The target was the bacterial cysteine-rich CPCC protein.

Target sequence: MFYPCPCCGYLTRIEEEHGTYGICPVCYWEDDELQYREPDLPGGANDESLNEARVHFKKCGACAPMFVNDVRKPLPDEIPINNKK

Starting nanobody, numbered sequentially along the chain: QVQLVESGGGSVQAGGSLRLSCVASGDTDDIIFMGWFRQAPGKEREGVAALIVALETGYYADSVKGRFTVSLDNAKNTVYLQMNSLKPEDTALYYCAALSYESIITNPSGEFAYWGQGTQVTVSA

Co-folded model of the target and the binder:
């Protein structure tokens, strides 16, 4: 019933549709539909573009360095291996 | 598109070890998770281990935790599953699978979209 975050890939989204402005608790990416559709676009709900956020996540575990102390580890149900068919 | 090829399966006595390999090709920079699944005869396919590629962090099913280790060799686009202290219950067809940024778009439920053909692991008592 959960859906993957476009930044980190963990199953943290409740709704299938993008553009809910929900914040991923694992990487802090905010669900901005335009930044999802245009992954190089900065300056939306997130200052960084989706592609920049993906690079930051690889380096520090958050969509931007300012959030490294705000994120949490994924819950078991947020890891794709546990929700497979 | 991502293609996955497993190898390393075989037969071993209980308590033994095997190392499975999964070579990825194609759009490998797009991969978020690599995972290992298994299916024993008459049972549903179950997740065994997954690795989030960006952080090289592994996750494991409770039944294999402490015995199996997933790892990545980025230079070879290869994910390994080191299986130690094998039990007869580990007997199954093991599949490598991948989740990519592109597959999230086409499969929004977050299902693994790319699968290998599987490699057999048989553990005798």
């Amino acid at each position: 019933m959960f859906y993957p975050c476009p930044c980190c890939g963990y199953l943290t989204r409740i709704e299938e549709e993008h553009g809910t402005y929900g914040i991923c608790p694992v990487c802090y990416w905010e669900d901005d539909e335009l930044q999802y559709r245009e992954p190089d676009l900065p300056g939306g709900a997130n200052d960084e573009s989706l592609n920049e956020a993906r690079v930051h996540f690889k380096k520090c575990g958050a969509c931007a360095p300012m959030f490294v102390n705000d994120v949490r580890k994924p819950l078991p149900d947020e890891i794709p291996i546990n929700n497979k068919k | 598109q991502v293609q996955l090829v497993e190898s390393g399966g075989g037969s071993v006595q209980a308590g033994g070890s095997l190392r499975l390999s999964c070579v990825a090709s194609g759009d490998t920079d797009d991969i978020i998770f690599m995972g290992w699944f298994r299916q024993a005869p008459g049972k549903e396919r179950e997740g065994v281990a997954a690795l989030i590629v960006a952080l090289e962090t592994g996750y494991y099913a409770d039944s294999v935790k402490g015995r199996f280790t997933v790892s990545l060799d980025n230079a070879k686009n290869t994910v390994y599953l080191q299986m130690n202290s094998l039990k007869p219950e580990d007997t199954a067809l093991y599949y490598c699978a991948a989740l990519s940024y592109e597959s999230i778009i086409t499969n929004p439920s977050g299902e693994f979209a790319y699968w290998g053909q599987g490699t057999q692991v048989t553990v005798s008592a």

All structures and binding outcomes described here were computational predictions, and none was measured.

Predicted binding by the I104->F variant fell far behind that of the parent sequence, which at this point was the starting nanobody. I104, in CDR3, had rested against the target's P4, and with phenylalanine there the complex could no longer be modelled reliably. Both side chains are hydrophobic, so the likely difficulty was shape, with a broad, rigid ring fitting poorly where a compact branched group had sat. The substitution was dropped.

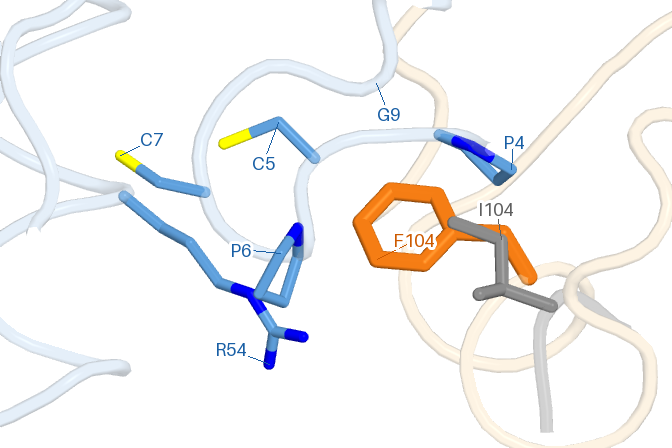
The I104->F substitution near target residues P4, C5, P6 and C7, with the old side chain in gray, the new one in orange and the target's residues in blue. In every panel, a dashed line is a polar contact in that particular model; some don't hold up in repeat predictions, and the text doesn't count them.

For E111->D, also in CDR3, the predicted effect on binding was negligible. The glutamate had only grazed K85 at the target's C-terminus, whereas the shorter aspartate lay against that lysine and formed a salt bridge with it. A charge pair on a chain end may be worth little, since it competes with water and must restrain a mobile partner. The parent sequence kept E111.

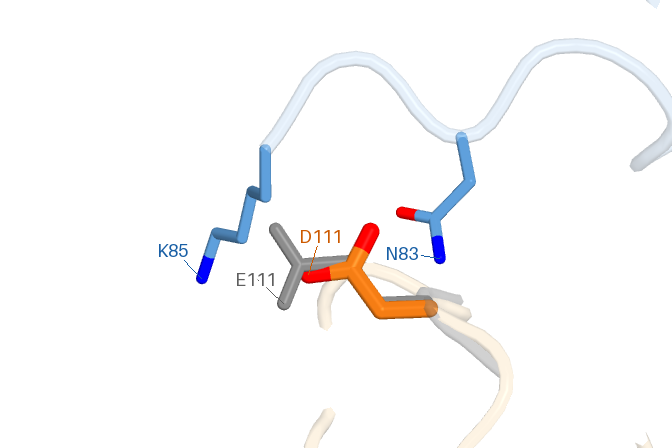
The E111->D substitution with target residues N83 and K85.

The next variant combined F33->V, L55->M, Y59->V and I105->L, and was predicted to bind much more weakly. In the parent sequence, F33 of CDR1 had covered the target's G9, Y10 and P80. In CDR2, L55 had touched the target's F57, while Y59 had hydrogen-bonded to the target's Y10 and packed against Y10, P74 and I79. I105 of CDR3 had only brushed the target's Y36.

The variant gave no dependable binding geometry. Replacing two aromatic rings with small valines plausibly stripped away much of the surface around the target's Y10, although no single substitution could be blamed. None was retained.

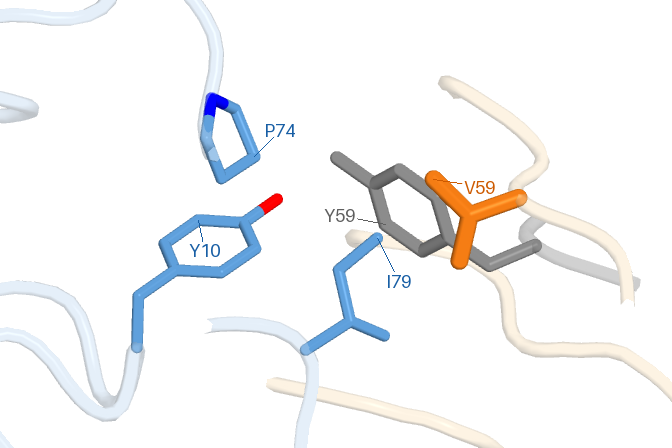
The Y59->V substitution with target residues Y10, P74 and I79.

When Y101->D was introduced into the parent sequence, predicted binding was sharply weakened. This CDR3 tyrosine had lain against R54 in a target helix and hydrogen-bonded to the backbone of the target's C7. An aspartate might seem a natural partner for arginine, but no convincing complex emerged. The site probably needed the reach and broad surface of the ring, which a short, strongly hydrated carboxylate could not supply. Y101 stayed.

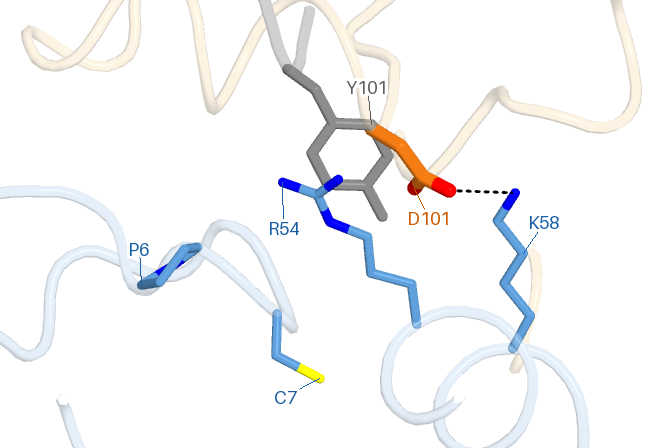
The Y101->D substitution with target residues P6, C7, R54 and K58.

Modelled binding by the variant carrying I52->L, L55->M, Y59->I and S109->T trailed that of the parent sequence. In CDR2, leucine at 52 kept the isoleucine's contacts with the target's Y10 and F57, while methionine at 55 moved from the target's F57 to G61. Isoleucine at 59 still reached the target's I79 but lost Y10 and P74, hydrogen bond included. In CDR3, T109 made only glancing contacts, as the serine had. The losses at 59 were the most plausible cause, though they were not isolated, and the whole set was discarded.

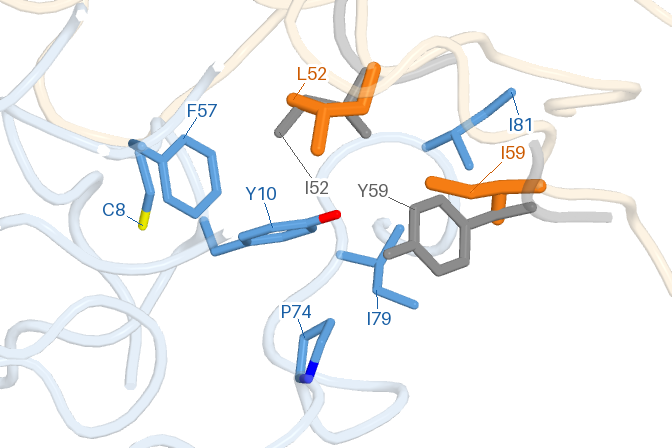
The Y59->I and I52->L substitutions with target residues C8, Y10, F57, P74, I79 and I81.

For I52->H on its own, the prediction was strongly favorable. Histidine preserved the packing against the target's Y10 and F57 and added a hydrogen bond to the backbone of the target's C8. Imidazole seemed well suited here because it offers a flat face to aromatic neighbors along with a polar nitrogen that isoleucine lacks.

Other contacts shifted as well. The binder's I105 settled against the target's Y36, and its S109 and G110 gained backbone hydrogen bonds to the target's N83. The binder's A54 left the target's F57, and Y101 lost its bond to the target's C7, which suggested that this bond was dispensable. The variant became the parent sequence.

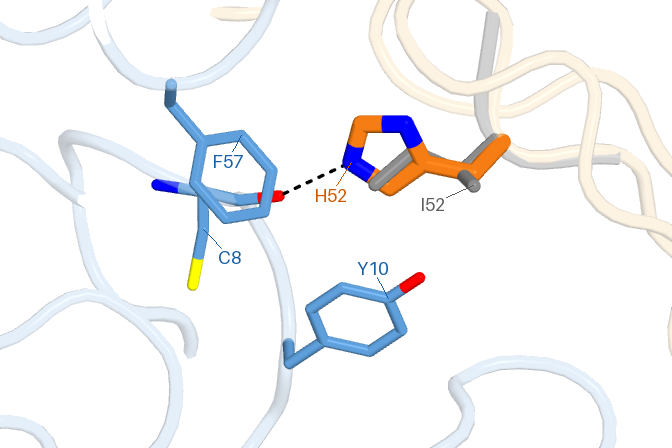
The I52->H substitution with target residues C8, Y10 and F57.

Next came F112->Y in CDR3, which improved predicted binding. The phenylalanine had packed against the target's P80. Tyrosine kept that contact, added a hydrogen bond to the backbone of P80 and made a backbone hydrogen bond with the target's N83. The framework residue G47 also gained a backbone bond to the target's N82. The added hydroxyl probably helped secure the target's C-terminal tail without sacrificing the contact between ring and proline. Y112 was carried forward.

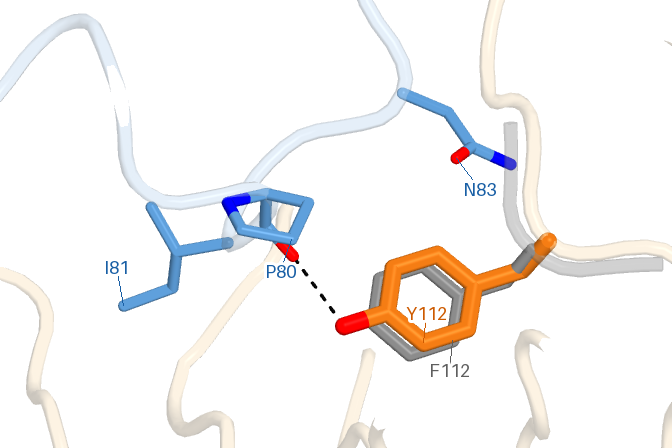
The F112->Y substitution with target residues P80, I81 and N83.

When M34->I, S100->T, I105->Y and S109->T were introduced together, binding was predicted to improve. Neither position 34 in CDR1 nor position 100 in CDR3 had a lasting target contact before or after. Tyrosine at 105 lay against the target's Y36, as isoleucine had. S109 had skimmed the target's first few residues, whereas T109 was seen in a backbone hydrogen bond with the target's N83.

The framework residues F37 and R45 also picked up the target's K84, and the binder's Y59 reached the target's I81, while its L99 eased away from the target's P80. A better-seated tail could explain the gain, but no individual substitution could be credited. All four entered the parent sequence.

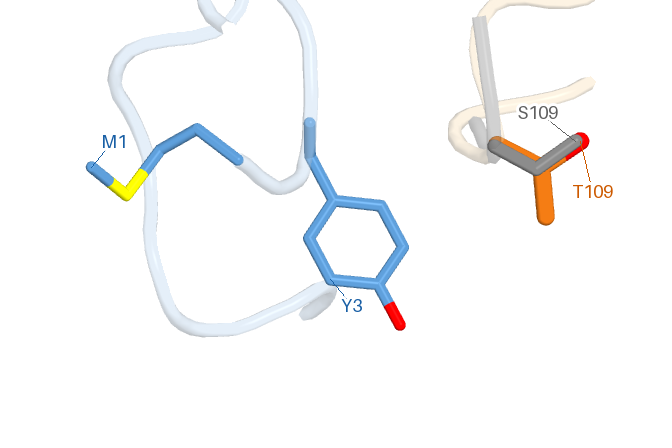
The S109->T substitution with target residues M1 and Y3.

Predicted binding by the L55->Y variant fell short of that of the parent sequence. The leucine had touched the target's Y10 and F57, whereas tyrosine contacted F57 and G61. Farther away, the binder's F37 and R45 lost the target's K84, and a backbone bond to the target's N83 was lost at T109 while another appeared at Y112. The bulkier ring may have nudged the binder enough to disturb its hold on the tail. L55 was kept.

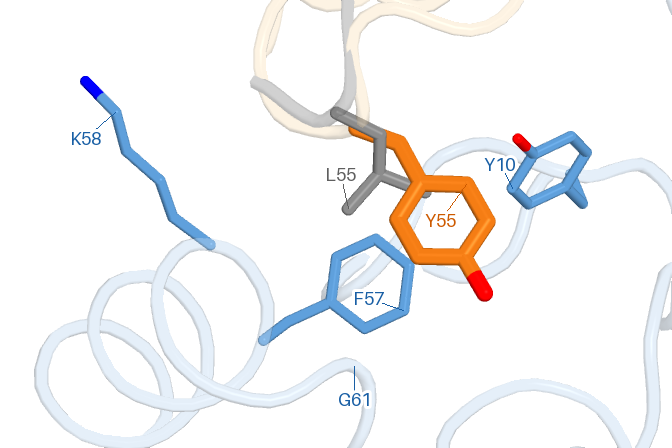
The L55->Y substitution with target residues Y10, F57, K58 and G61.

For the combination of I32->D, Y59->T, Y101->F and Y112->R, the computed effect was severely unfavorable. I32 in CDR1 had rested on the target's G9, and Y101 on the target's R54. Y59 had spanned the target's Y10, P74, I79 and I81, and Y112 had held the target's P80 and N83. The variant could not be placed on the target with confidence. It put charges where nonpolar surfaces had met and removed the ring at 59, any of which could have been costly. It said little about the milder Y101->F, and nothing was retained.

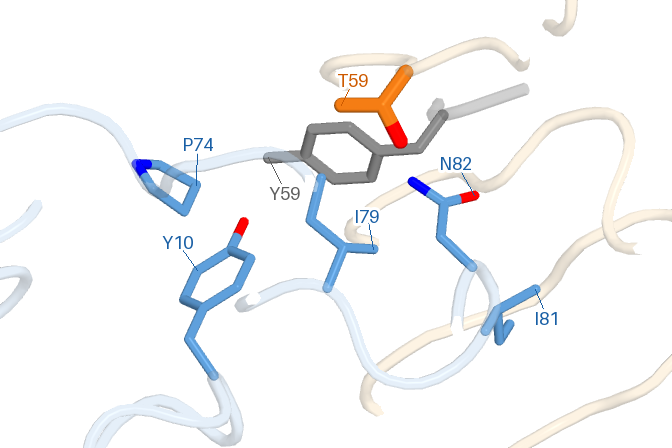
The Y59->T substitution with target residues Y10, P74, I79, I81 and N82.

The single substitution I32->L tended to leave predicted binding alone. Leucine rested on the target's G9 just as isoleucine had. Glycine has no side chain to interlock with, so this contact probably asked only for a modest nonpolar surface, with little regard to branching. The parent sequence kept I32.

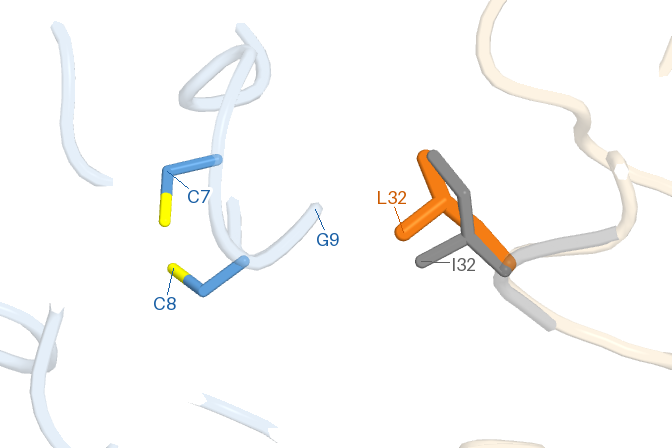
The I32->L substitution with target residues C7, C8 and G9.

When L55->K was introduced, modelled binding was essentially unchanged. Lysine gave up the leucine's contact with the target's Y10 but stayed against F57, presumably using its methylene groups while the charged tip remained in water. Since tyrosine had also lost Y10, its poorer result more likely reflected bulk or rigidity than that missing contact. L55 remained in place.

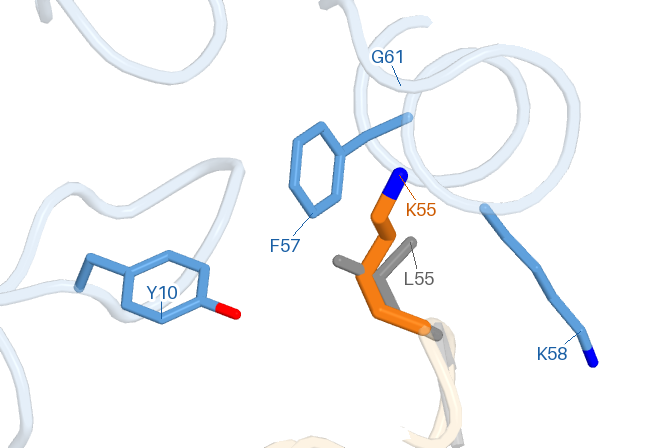
The L55->K substitution with target residues Y10, F57, K58 and G61.

Binding by the variant with H52->V, L55->N, Y101->Q and Y112->M was predicted to lag far behind that of the parent sequence. H52 and L55 had shared the target's Y10 and F57, Y101 had covered the target's R54, and Y112 had lain on the target's P80. No credible arrangement of the complex was found. The substitutions removed rings from separate parts of the interface, along with the side-chain groups that had bonded to the target backbone at C8 and P80. The damage may well have been cumulative, and the set was rejected.

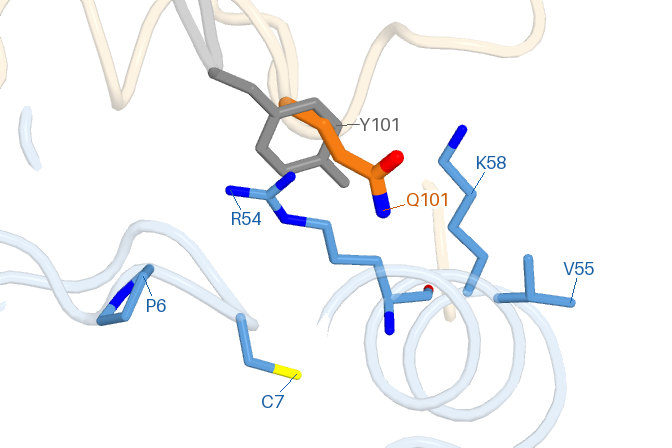
The Y101->Q substitution with target residues P6, C7, R54, V55 and K58.

For H52->L, E56->G, Y105->R and Y112->F together, the prediction was unfavorable. L52 still packed against the target's Y10 and F57, and F112 against the target's P80 and N83, but both positions lost their hydrogen bonds. Position 56 in CDR2 had no stable target contact either way. R105 stayed on the target's Y36 and added a bond to its backbone.

The binder's A54 and L55 gained contacts around the target's F57, K58 and G61, while its F37 and R45 lost their hold on the tail. The decline fitted the earlier single substitutions at 52 and 112, suggesting that packing alone did not replace their polar contacts. The parent sequence was unchanged.

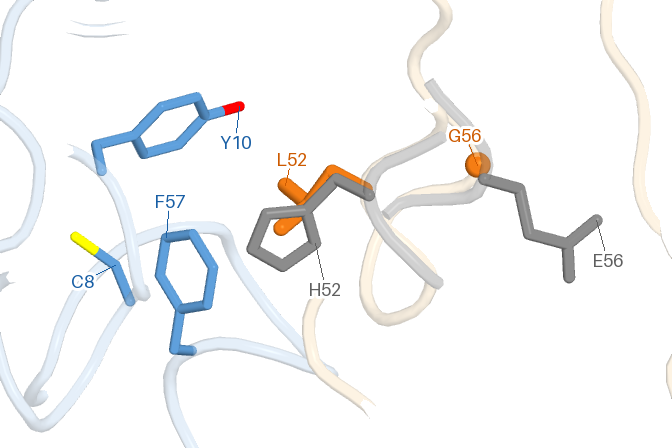
The H52->L and E56->G substitutions with target residues C8, Y10 and F57.

Taken alone, Y59->L greatly worsened predicted binding. Tyrosine had hydrogen-bonded to the target's Y10 and packed against Y10, P74, I79 and I81, of which leucine reached only I79. The binder's F37 slipped from the target's N82 and K84 to N83, and R45 lost K84, although L99 regained the target's P80.

This isolated a position that had previously changed only alongside others. Tyrosine appeared to bridge the target's Y10 loop and its C-terminal segment, a span that valine, isoleucine, threonine and leucine were all probably too short to cover. Y59 was retained.

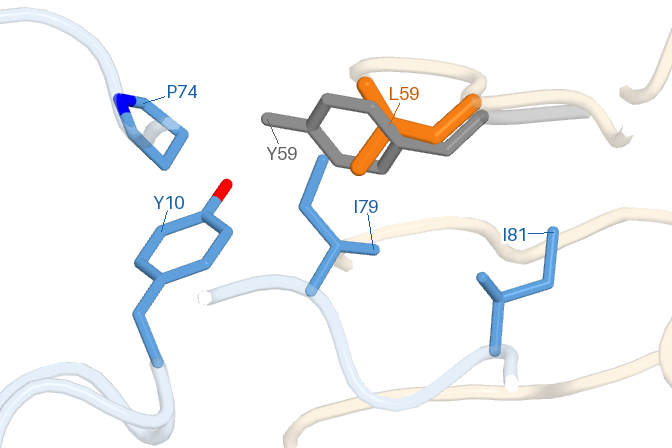
The Y59->L substitution with target residues Y10, P74, I79 and I81.

When L99->I was introduced into CDR3, predicted binding stayed about the same. Leucine had made only marginal contact with the target's G9 and P80. Isoleucine sat more firmly on P80, and the binder's Y105 gained a hydrogen bond to the backbone of the target's Y36. The added contacts did not explain why there was no clear gain, and the substitution was not adopted.

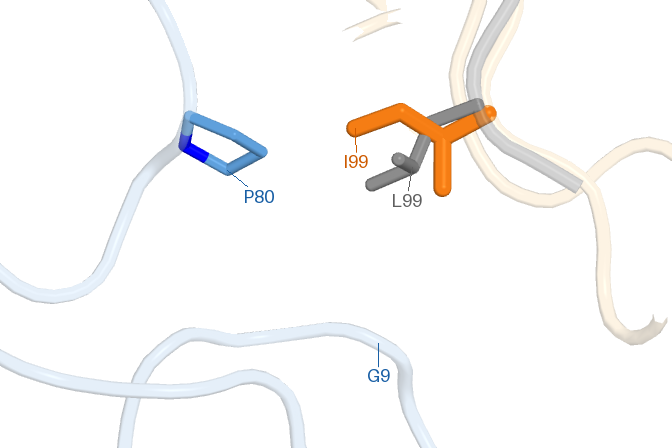
The L99->I substitution with target residues G9 and P80.

The best design overall carried M34->I, I52->H, S100->T, I105->Y, S109->T and F112->Y. It was predicted to bind far better than the starting nanobody, and its interface was modelled with confidence.

Final sequence: QVQLVESGGGSVQAGGSLRLSCVASGDTDDIIFIGWFRQAPGKEREGVAALHVALETGYYADSVKGRFTVSLDNAKNTVYLQMNSLKPEDTALYYCAALTYESIYTNPTGEYAYWGQGTQVTVSA

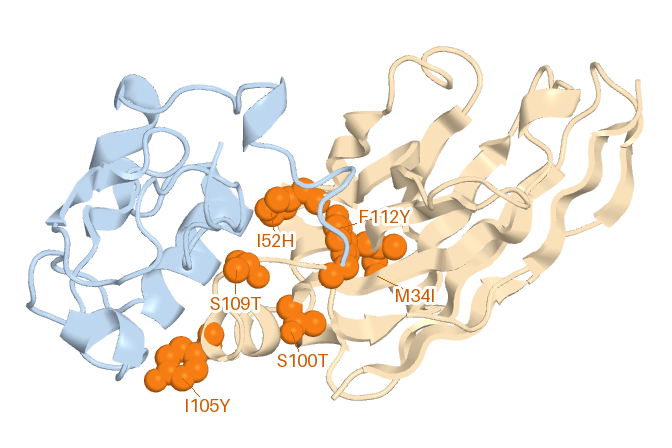
The whole final complex, with the target in pale blue, the binder in pale orange and the side chains that differ from the start as orange spheres.

The predictions favored a binder that surrounded the target's Y10 with rings and also held its C-terminal tail. The best-supported choices were histidine at binder position 52, bonded to the target's C8 backbone, tyrosine at 59, bridging the target's Y10 to P74, I79 and I81, and tyrosine at 112, bonded to the target's P80 backbone. Each combined packing with a hydrogen bond. The models also favored keeping Y101 against the target's R54 and the compact I104 against its P4. The binder's F33 lay centrally, though it was never tested alone, and its F37, R45, G47, T109, G110 and W115 lined the target's N82 to K84.

There was latitude for leucine at binder position 32, lysine at 55, isoleucine at 99 and aspartate at 111, none with a clear predicted benefit. The predictions argued against aromatic bulk at 55 or 104, aspartate at 101, shorter side chains at 59, and giving up the hydrogen-bonding groups at 52 and 112.